The target was TuaD, a bacterial UDP-glucose 6-dehydrogenase, of which the sequence here may represent a single domain. The site consisted mainly of helices and adjoining loops, with both hydrophobic and charged side chains.

Target sequence: MIEQVYATVVTAGLHRAPSIKTAEAAKIIENTQRDVNIALMNELSILFDRMGINTYDVLTAAGTKWNFLPFTPGLVGGHCIGVDPYYLVHKAKELKYHPKMINSGRFVNDSMGGYIGKKIVKKLIAQGTNILGARALVMGITFKENVSDIRNSKVIDIIRELKDYGMEADITDPYASPEETEREYGLQLTETVGSNYDAVIVAVAHKQYIGLTEAYFLSITRRPAVLADPKGIFRGKIHTMTYWSL

Starting nanobody: EVQLVESGGGVVQPGGSLRLSCAASGFTLSKYNMYWYRQAAGIERELIASIFKNFDPAYVDSVKGRFTISRDNSENTMYLQMNSLRAEDTGLYYCASARRSGGRRDFKVEEYWGQGTLVTVSS

Co-folded model of the target and the binder:
Amino acid sequence: MIEQVYATVVTAGLHRAPSIKTAEAAKIIENTQRDVNIALMNELSILFDRMGINTYDVLTAAGTKWNFLPFTPGLVGGHCIGVDPYYLVHKAKELKYHPKMINSGRFVNDSMGGYIGKKIVKKLIAQGTNILGARALVMGITFKENVSDIRNSKVIDIIRELKDYGMEADITDPYASPEETEREYGLQLTETVGSNYDAVIVAVAHKQYIGLTEAYFLSITRRPAVLADPKGIFRGKIHTMTYWSL
Amino acid sequence: EVQLVESGGGVVQPGGSLRLSCAASGFTLSKYNMYWYRQAAGIERELIASIFKNFDPAYVDSVKGRFTISRDNSENTMYLQMNSLRAEDTGLYYCASARRSGGRRDFKVEEYWGQGTLVTVSS
């Protein structure tokens, strides 16, 4: 099929132009570069946690340099390397090359939902929380902030991890369609946010959440409780509750 | 189907030791997070020890250093070694677990509890 087009162009005395392959590769490398850099931040966040250092404090210090790229840790959709798979995946298969750094980065990014869930549970246990039947509120289920699209959301991995420990979870999102969420994941969005939660997870940084205060979170939680804020949007604003960020 | 059966309870003097067992059937114990709870008369059940698939066991402060949770995957059995027992350790001891329901709508949690084994610490 493409050879017929090339043959026609060559017969007319025109040049062979490789621009489509290059344009597809350029788009893929943008997504791949972002994915690998976020993976670096995620891996560093895991390491810094073991060192007792907060990633966002380090990023603030590093960000005073003009040549520092502003990537942050967090959940990343699972298909960046494979999202435009027809060209790059096909080419790698032809060349019998298995990307190492790119695949490792994808592995780290895919592990973050489980990691976040584990950190929440460890905090709850350290505070003496009765884990079986403990109640979590998960705020946000879209794949990124301020959109309604729930496809390929990594928030699902957090919810699964919490459920594996025997916790219950209410899920709320100001943009997500309840019908699409039920269809896609078999989950029901909570119509009315409850109270006496043991944990609150701000999984997606929707604009509706940015203005919330510690007083709000205290009003819907049991004492003691954990506020998990992977994106760090409440850093410096939480003084009473147990607070955690990547 | 899924059953958890505790054993090893009994009467012991303060300062004594007991080892509780939780035999699991209908699932592979090592694939799930497992818990020991206790219930004293007139009080709600309290979590006292946890053993996890992928990180260190956890204990409530009142039993740290005295109780050790462990498991033997070949026997599909969890244990609670209780040393330096005190009168306030008297109660009904339960093992418990949870798992997500299978299938396409797999976010429902199913809890499993044993029947309990009585521990009495009296002088």

Residues are numbered sequentially along each chain, not by an antibody scheme. All structures and effects on binding were computed, so they are plausible estimates rather than measurements. Each mutant was made from and compared with the reference, the best design up to that point, initially the starting nanobody. All replacements were in the binder.

## Mutant 1: F55I, V109L

In CDR2, F55 lay against target K118, K122 and Y165, while V109 in CDR3 rested on target K163 and G166. What F55I and V109L did, in the prediction, was greatly reduce binding. The mutant could not be placed reliably on the target, so its contacts offered no explanation and neither replacement could be singled out.

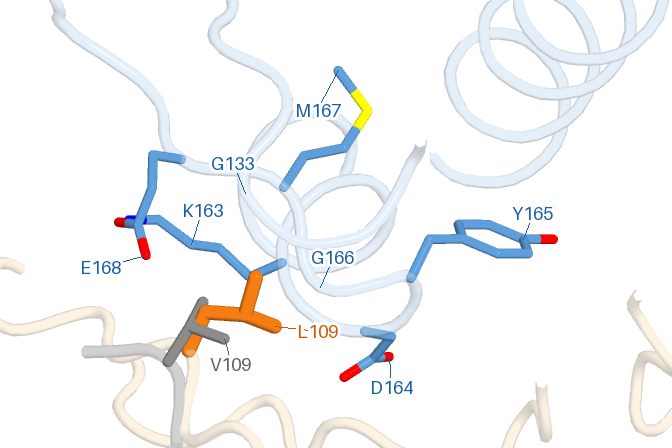
V109L overlaid on the reference pose near target K163 and G166, with the old side chain gray, the new one orange and target residues blue. These views use one predicted model apiece and draw its polar contacts as dashes; some don't hold up in repeat predictions, and the text doesn't count them.

## Mutant 2: N33I, A58F, V109D

N33 in CDR1 hydrogen-bonded to the backbone of target D164 and touched Y165. A58 in CDR2 grazed target I125, and V109 met target K163 and G166. The replacements seemed to diminish predicted affinity sharply, and no dependable pose emerged. Isoleucine cannot make the asparagine's side-chain hydrogen bond, although added bulk at 58 or charge at 109 may also have mattered.

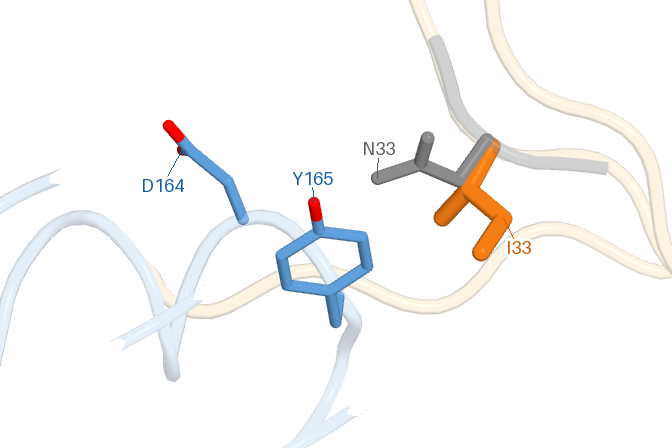
N33I overlaid on the reference pose, with target D164 and Y165.

## Mutant 3: Y35H, R100W

Y35 in CDR1 packed against target I131 and L132 and hydrogen-bonded to the Y165 backbone. R100 in CDR3 formed a salt bridge with target D164 and lay along K163 and the like-charged R160. The Y35H/R100W mutant was predicted to bind far less strongly. Its placement was uncertain, but histidine offers less hydrophobic surface and tryptophan cannot form a salt bridge, either of which could account for the loss.

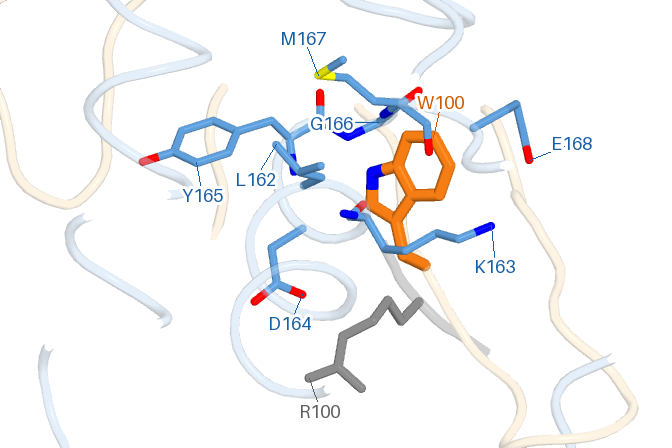
R100W overlaid on the reference pose near target K163, D164 and Y165.

## Mutant 4: Y35M, R100Y, R105N

Y35 covered target I131 and L132, R100 paired with target D164, and R105 in CDR3 touched target G186. The computed effect of replacing all three was a large drop in binding. No reliable complex was obtained. Removal of the ring at 35 and of the charge facing target D164 were both plausible causes.

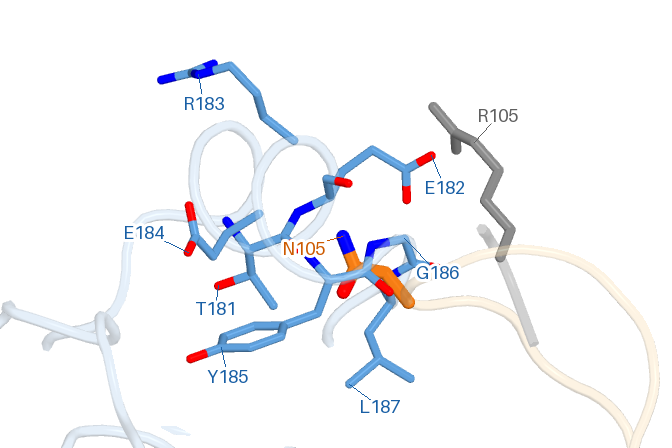
R105N overlaid on the reference pose near target E184, Y185 and G186.

## Mutant 5: N54D, S97E

N54 in CDR2 only brushed target K118, as S97 in CDR3 did target L132. N54D with S97E appeared to weaken modelled affinity severely. D54 formed a salt bridge with target K118 but also approached the like-charged E161. E97 found no stable partner, and binder F107 lost contact with target Y185. A carboxylate near a hydrophobic patch, or repulsion at position 54, may have outweighed the new bridge.

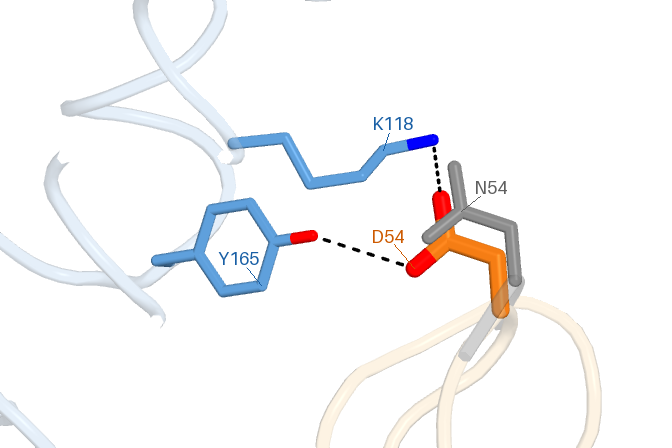
N54D with target K118 and Y165.

## Mutant 6: Y35F, F55G, S97F

Y35 bonded to the backbone of target Y165, F55 lay on target K118, K122 and Y165, and S97 skimmed target L132. The Y35F/F55G/S97F mutant probably bound more strongly, according to the prediction, and became the reference.

F35 lacked the hydrogen bond but packed against target I131, L132 and Y165. G55 made no steady contact, and F97 still only skimmed target L132. Elsewhere, binder F52 gained target K118 and V121, framework L47 gained target I125, and binder F107 lost target I156 and Y185. Glycine may have let CDR2 settle closer to the target helix, although its contribution was not isolated.

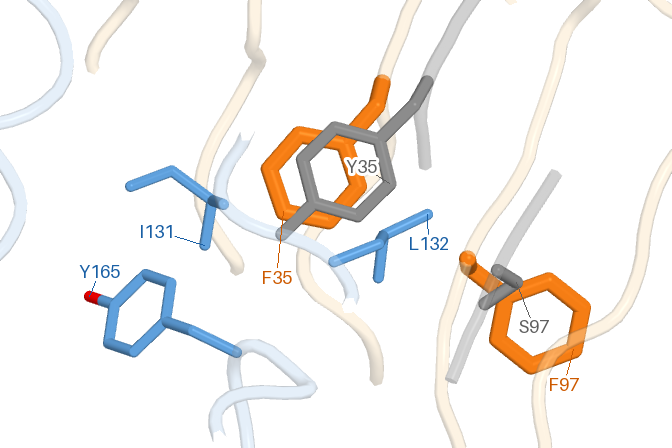
Y35F and S97F with target I131, L132 and Y165.

## Mutant 7: R105I, F107V

In the new reference, R105 hydrogen-bonded to the backbone of target E182 and R183, and F107 sat among target I159, R160, K163 and L187. What R105I and F107V did was reduce predicted binding. V107 retained only a marginal contact with target K163, while I105 took over packing on target I159, R160 and L187. Binder R104 lost its backbone hydrogen bond to target R160. The loop apparently rearranged, with isoleucine an incomplete substitute for the aromatic ring.

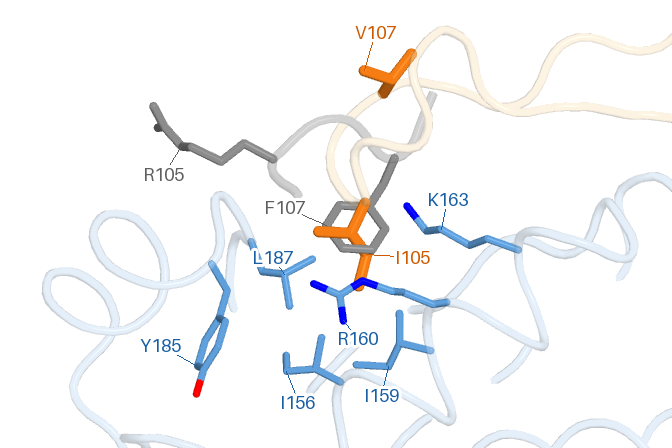
R105I and F107V near target I159, R160, K163 and L187, with the reference overlaid on the new pose.

## Mutant 8: F35Y, R100H

F35 contacted target I131, L132 and Y165, and R100 bridged to target D164. F35Y with R100H seemed to diminish computed affinity greatly. The nanobody adopted a different pose, with Y35 on target A215 and L218, and H100 on target V193 and Y216. Histidine is shorter than arginine and mostly neutral, so loss of the salt bridge may have destabilized the original arrangement.

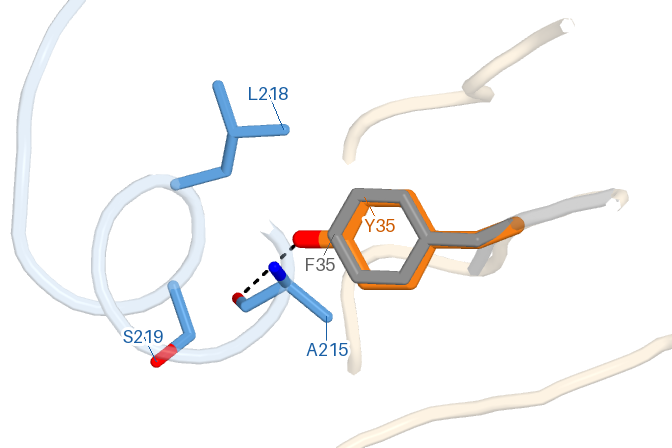
F35Y near target A215 and L218, with the reference overlaid on the new pose.

## Mutant 9: F35Y, N54D

F35 lay against target I131, L132 and Y165, and N54 hydrogen-bonded to target K118. The F35Y/N54D mutant was predicted to bind more strongly and became the reference, retaining G55 and F97.

Y35 recovered its bond to the target Y165 backbone, and D54 formed a salt bridge with target K118. Either could have helped. Because both replacements had appeared in much poorer mutants, suspicion for those losses shifted to R100H and S97E, although D54 might also have depended on the neighboring glycine.

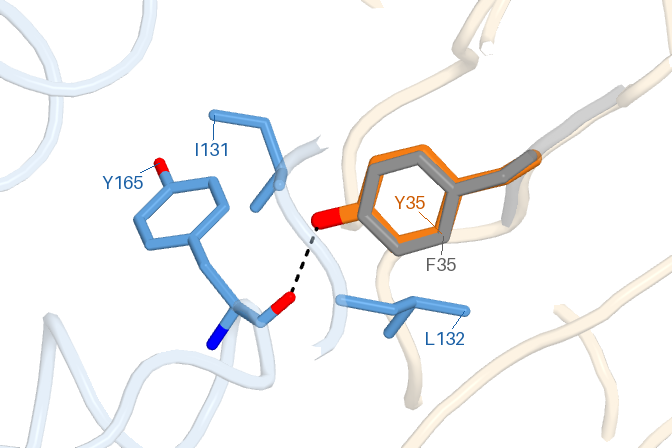
F35Y with target I131, L132 and Y165.

## Mutant 10: N33H, F97S, V109I

N33 bonded to the target D164 backbone, F97 grazed target L132, and V109 rested on target K163 and G166. In essence, the replacements left predicted binding as it was, and they were not retained. H33 packed against target D164 and Y165 without the hydrogen bond, S97 still grazed target L132, and I109 additionally reached target M167 and E168. Extra packing may have offset the missing bond.

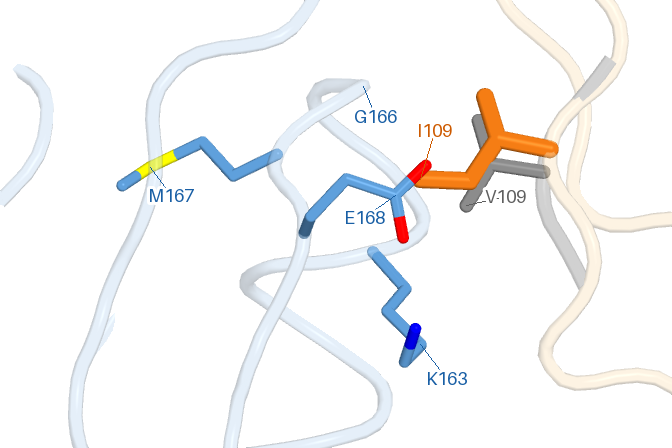
V109I with target K163, G166, M167 and E168.

## Mutant 11: Y35L, A96R

Y35 spanned target I131, L132 and the Y165 backbone, while A96 in CDR3 scarcely reached target L132. Y35L with A96R appeared to lower modelled affinity steeply. L35 touched only target Y165, and R96 bonded to the target D164 backbone. Binder N33 lost its own bond there, and framework Y37 lost contacts with target N130 and I131. The smaller leucine, the bulky arginine or both probably loosened the fit against this target loop.

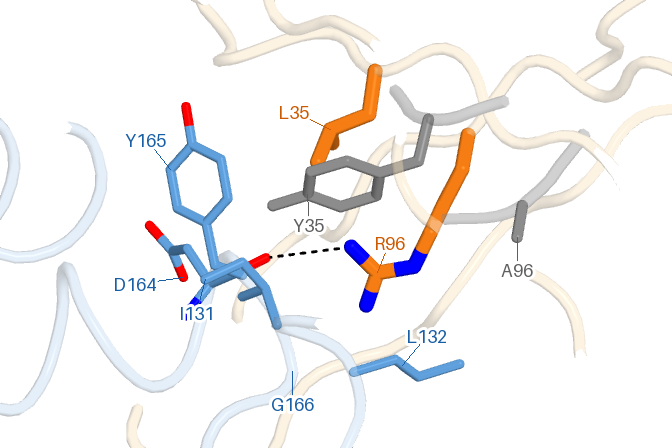
Y35L and A96R with target I131, L132, D164 and Y165.

## Mutant 12: A98Q, R100S

A98 in CDR3 lightly touched target L132, D164 and G166, and R100 paired with target D164. The A98Q/R100S mutant was expected to bind far less strongly. No trustworthy pose was found. Serine could not keep the salt bridge, and glutamine may have crowded a space suited to alanine.

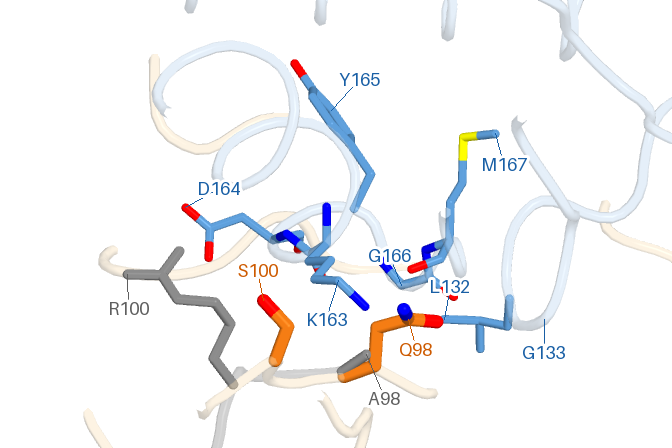
A98Q and R100S overlaid on the reference pose near target L132, D164 and G166.

## Mutant 13: F52M, F107Y

F52 in CDR2 contacted target K118, V121, K122, I125 and Y165, and F107 contacted target I159, R160, K163 and L187. What F52M and F107Y did was leave computed binding about as it was, so the reference stood. M52 gave up target V121 and I125, whereas Y107 lost target I159 but hydrogen-bonded to R160. Both side chains remained large and mostly nonpolar, which may explain the tolerance, though opposing effects could have cancelled.

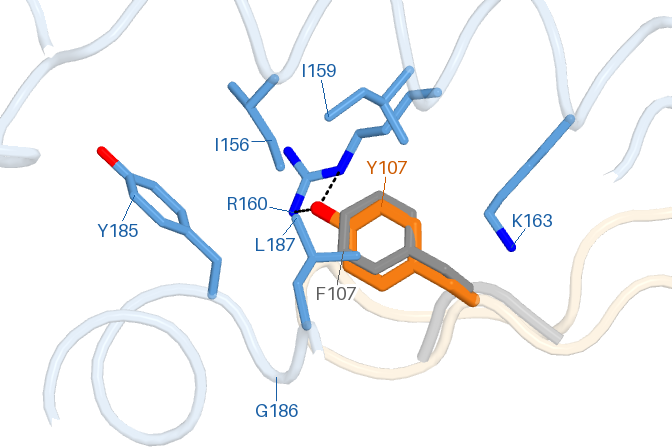
F107Y with target I159, R160, K163 and L187.

## Mutant 14: Y35M, F52Y, D56K

Y35 covered target I131 and L132, F52 lay on the target helix around V121, and D56 in CDR2 formed salt bridges with target K118 and K122. The replacements seemed to diminish predicted affinity drastically. The binder moved, placing M35 on target A215 and L218, Y52 on target L218, R222 and R223, and K56 just within reach of R223. Repulsion between K56 and the target lysines was a likely contributor, alongside loss of the ring at 35.

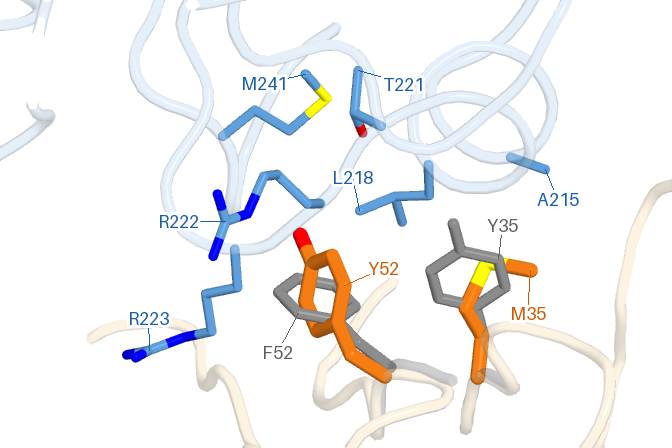
F52Y and Y35M near target A215, L218, R222 and R223, with the reference overlaid on the new pose.

## Mutant 15: D54N, D106N

D54 bridged to target K118, while D106 in CDR3 had no consistent target contact. The D54N/D106N mutant was predicted to bind much less strongly. N54 only brushed target K118, binder D56 stopped packing against that lysine, and N106 remained unengaged. This supported a role for negative charge at 54, although an effect of D106N on CDR3 shape could not be excluded.

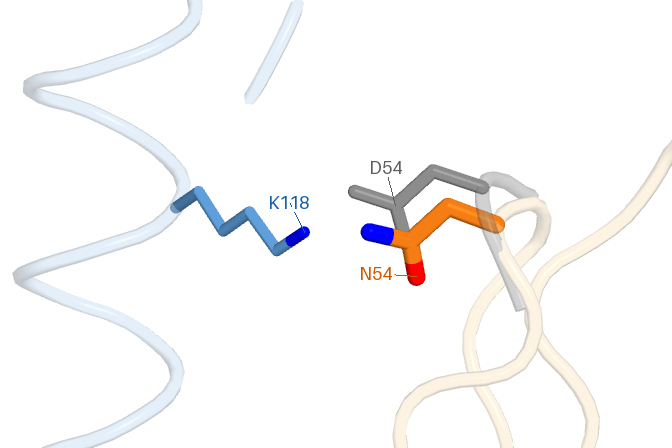
D54N with target K118.

## Mutant 16: N33H, V109I

N33 engaged target D164 and Y165, and V109 met target K163 and G166. Together, N33H and V109I left modelled binding essentially unchanged and were not carried forward. H33 again traded its hydrogen bond for packing, I109 added target E168, and binder R105 lost target Y185. Mutant 10 differed only by F97S and fared similarly, suggesting that F97 contributed little in this background.

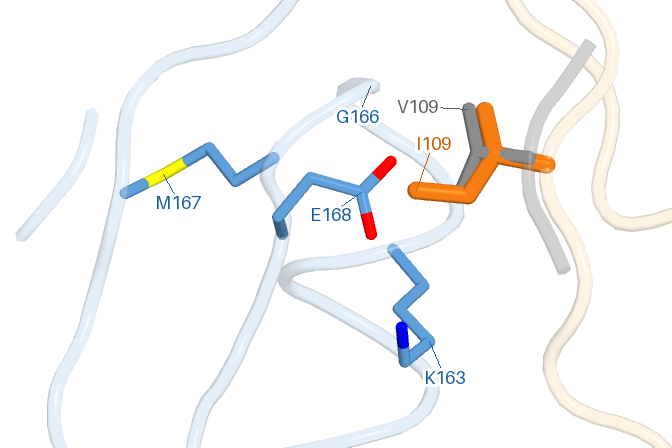
V109I beside target K163, G166 and E168.

## Mutant 17: S50R, F52I, R100I

S50 in CDR2 grazed target I125, F52 packed broadly around target V121, I125 and Y165, and R100 bridged to target D164. The replacements appeared to cut predicted affinity severely, leaving no well-defined pose. Possible causes included a bulky charge beside target I125, reduced packing at 52 and the missing salt bridge.

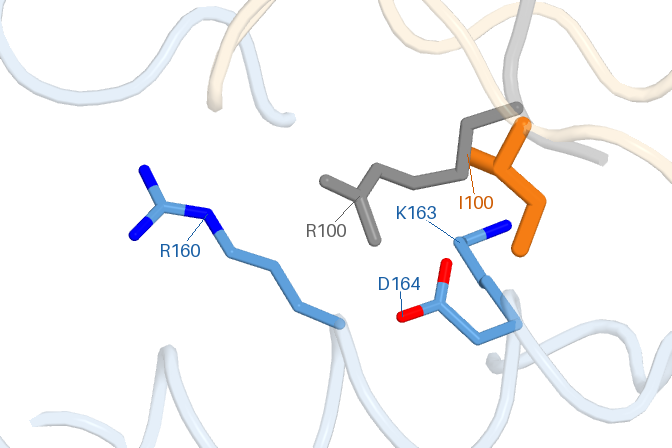
R100I overlaid on the reference pose, with target R160, K163 and D164.

## Final design and target preferences

Mutant 9 was the best design overall. It differed from the start by N54D, F55G and S97F, had a confidently modelled interface, and was predicted to bind far better.

Final sequence: EVQLVESGGGVVQPGGSLRLSCAASGFTLSKYNMYWYRQAAGIERELIASIFKDGDPAYVDSVKGRFTISRDNSENTMYLQMNSLRAEDTGLYYCAFARRSGGRRDFKVEEYWGQGTLVTVSS

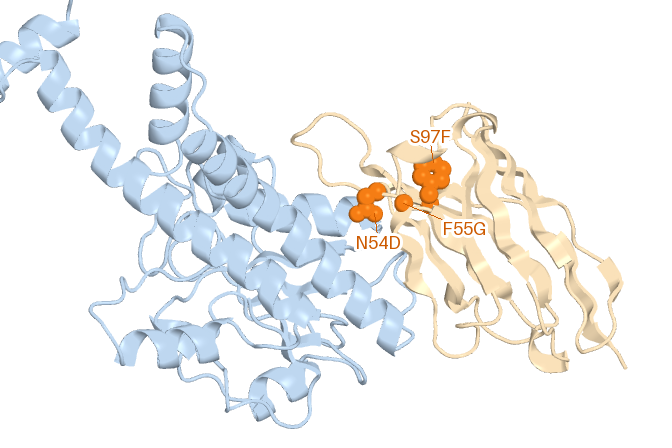
The final complex, with the target pale blue, the binder pale orange and side chains that differ from the start as orange spheres.

The predictions favored hydrophobic packing flanked by complementary charges. Binder position 35 suited tyrosine or phenylalanine over target I131 and L132, supported by framework Y37, L47 and W113. Position 52 suited a large nonpolar side chain against the target helix, and 107 an aromatic ring near target R160 and L187; methionine and tyrosine, respectively, were tolerated together. Glycine at 55 accompanied broader packing by F52, while positions 33, 97 and 109 allowed some variation.

Among charges, the predictions favored binder D54 and D56 facing the target's K118 and K122 patch, and R100 facing target D164. Every mutant lacking R100 fared far worse, although each carried other replacements. With the same caveat, the predictions argued against neutralizing or reversing the CDR2 acids, placing histidine, methionine or leucine at 35, shrinking 107, or adding charge at 50, 96 or 97 beside the target's hydrophobic residues.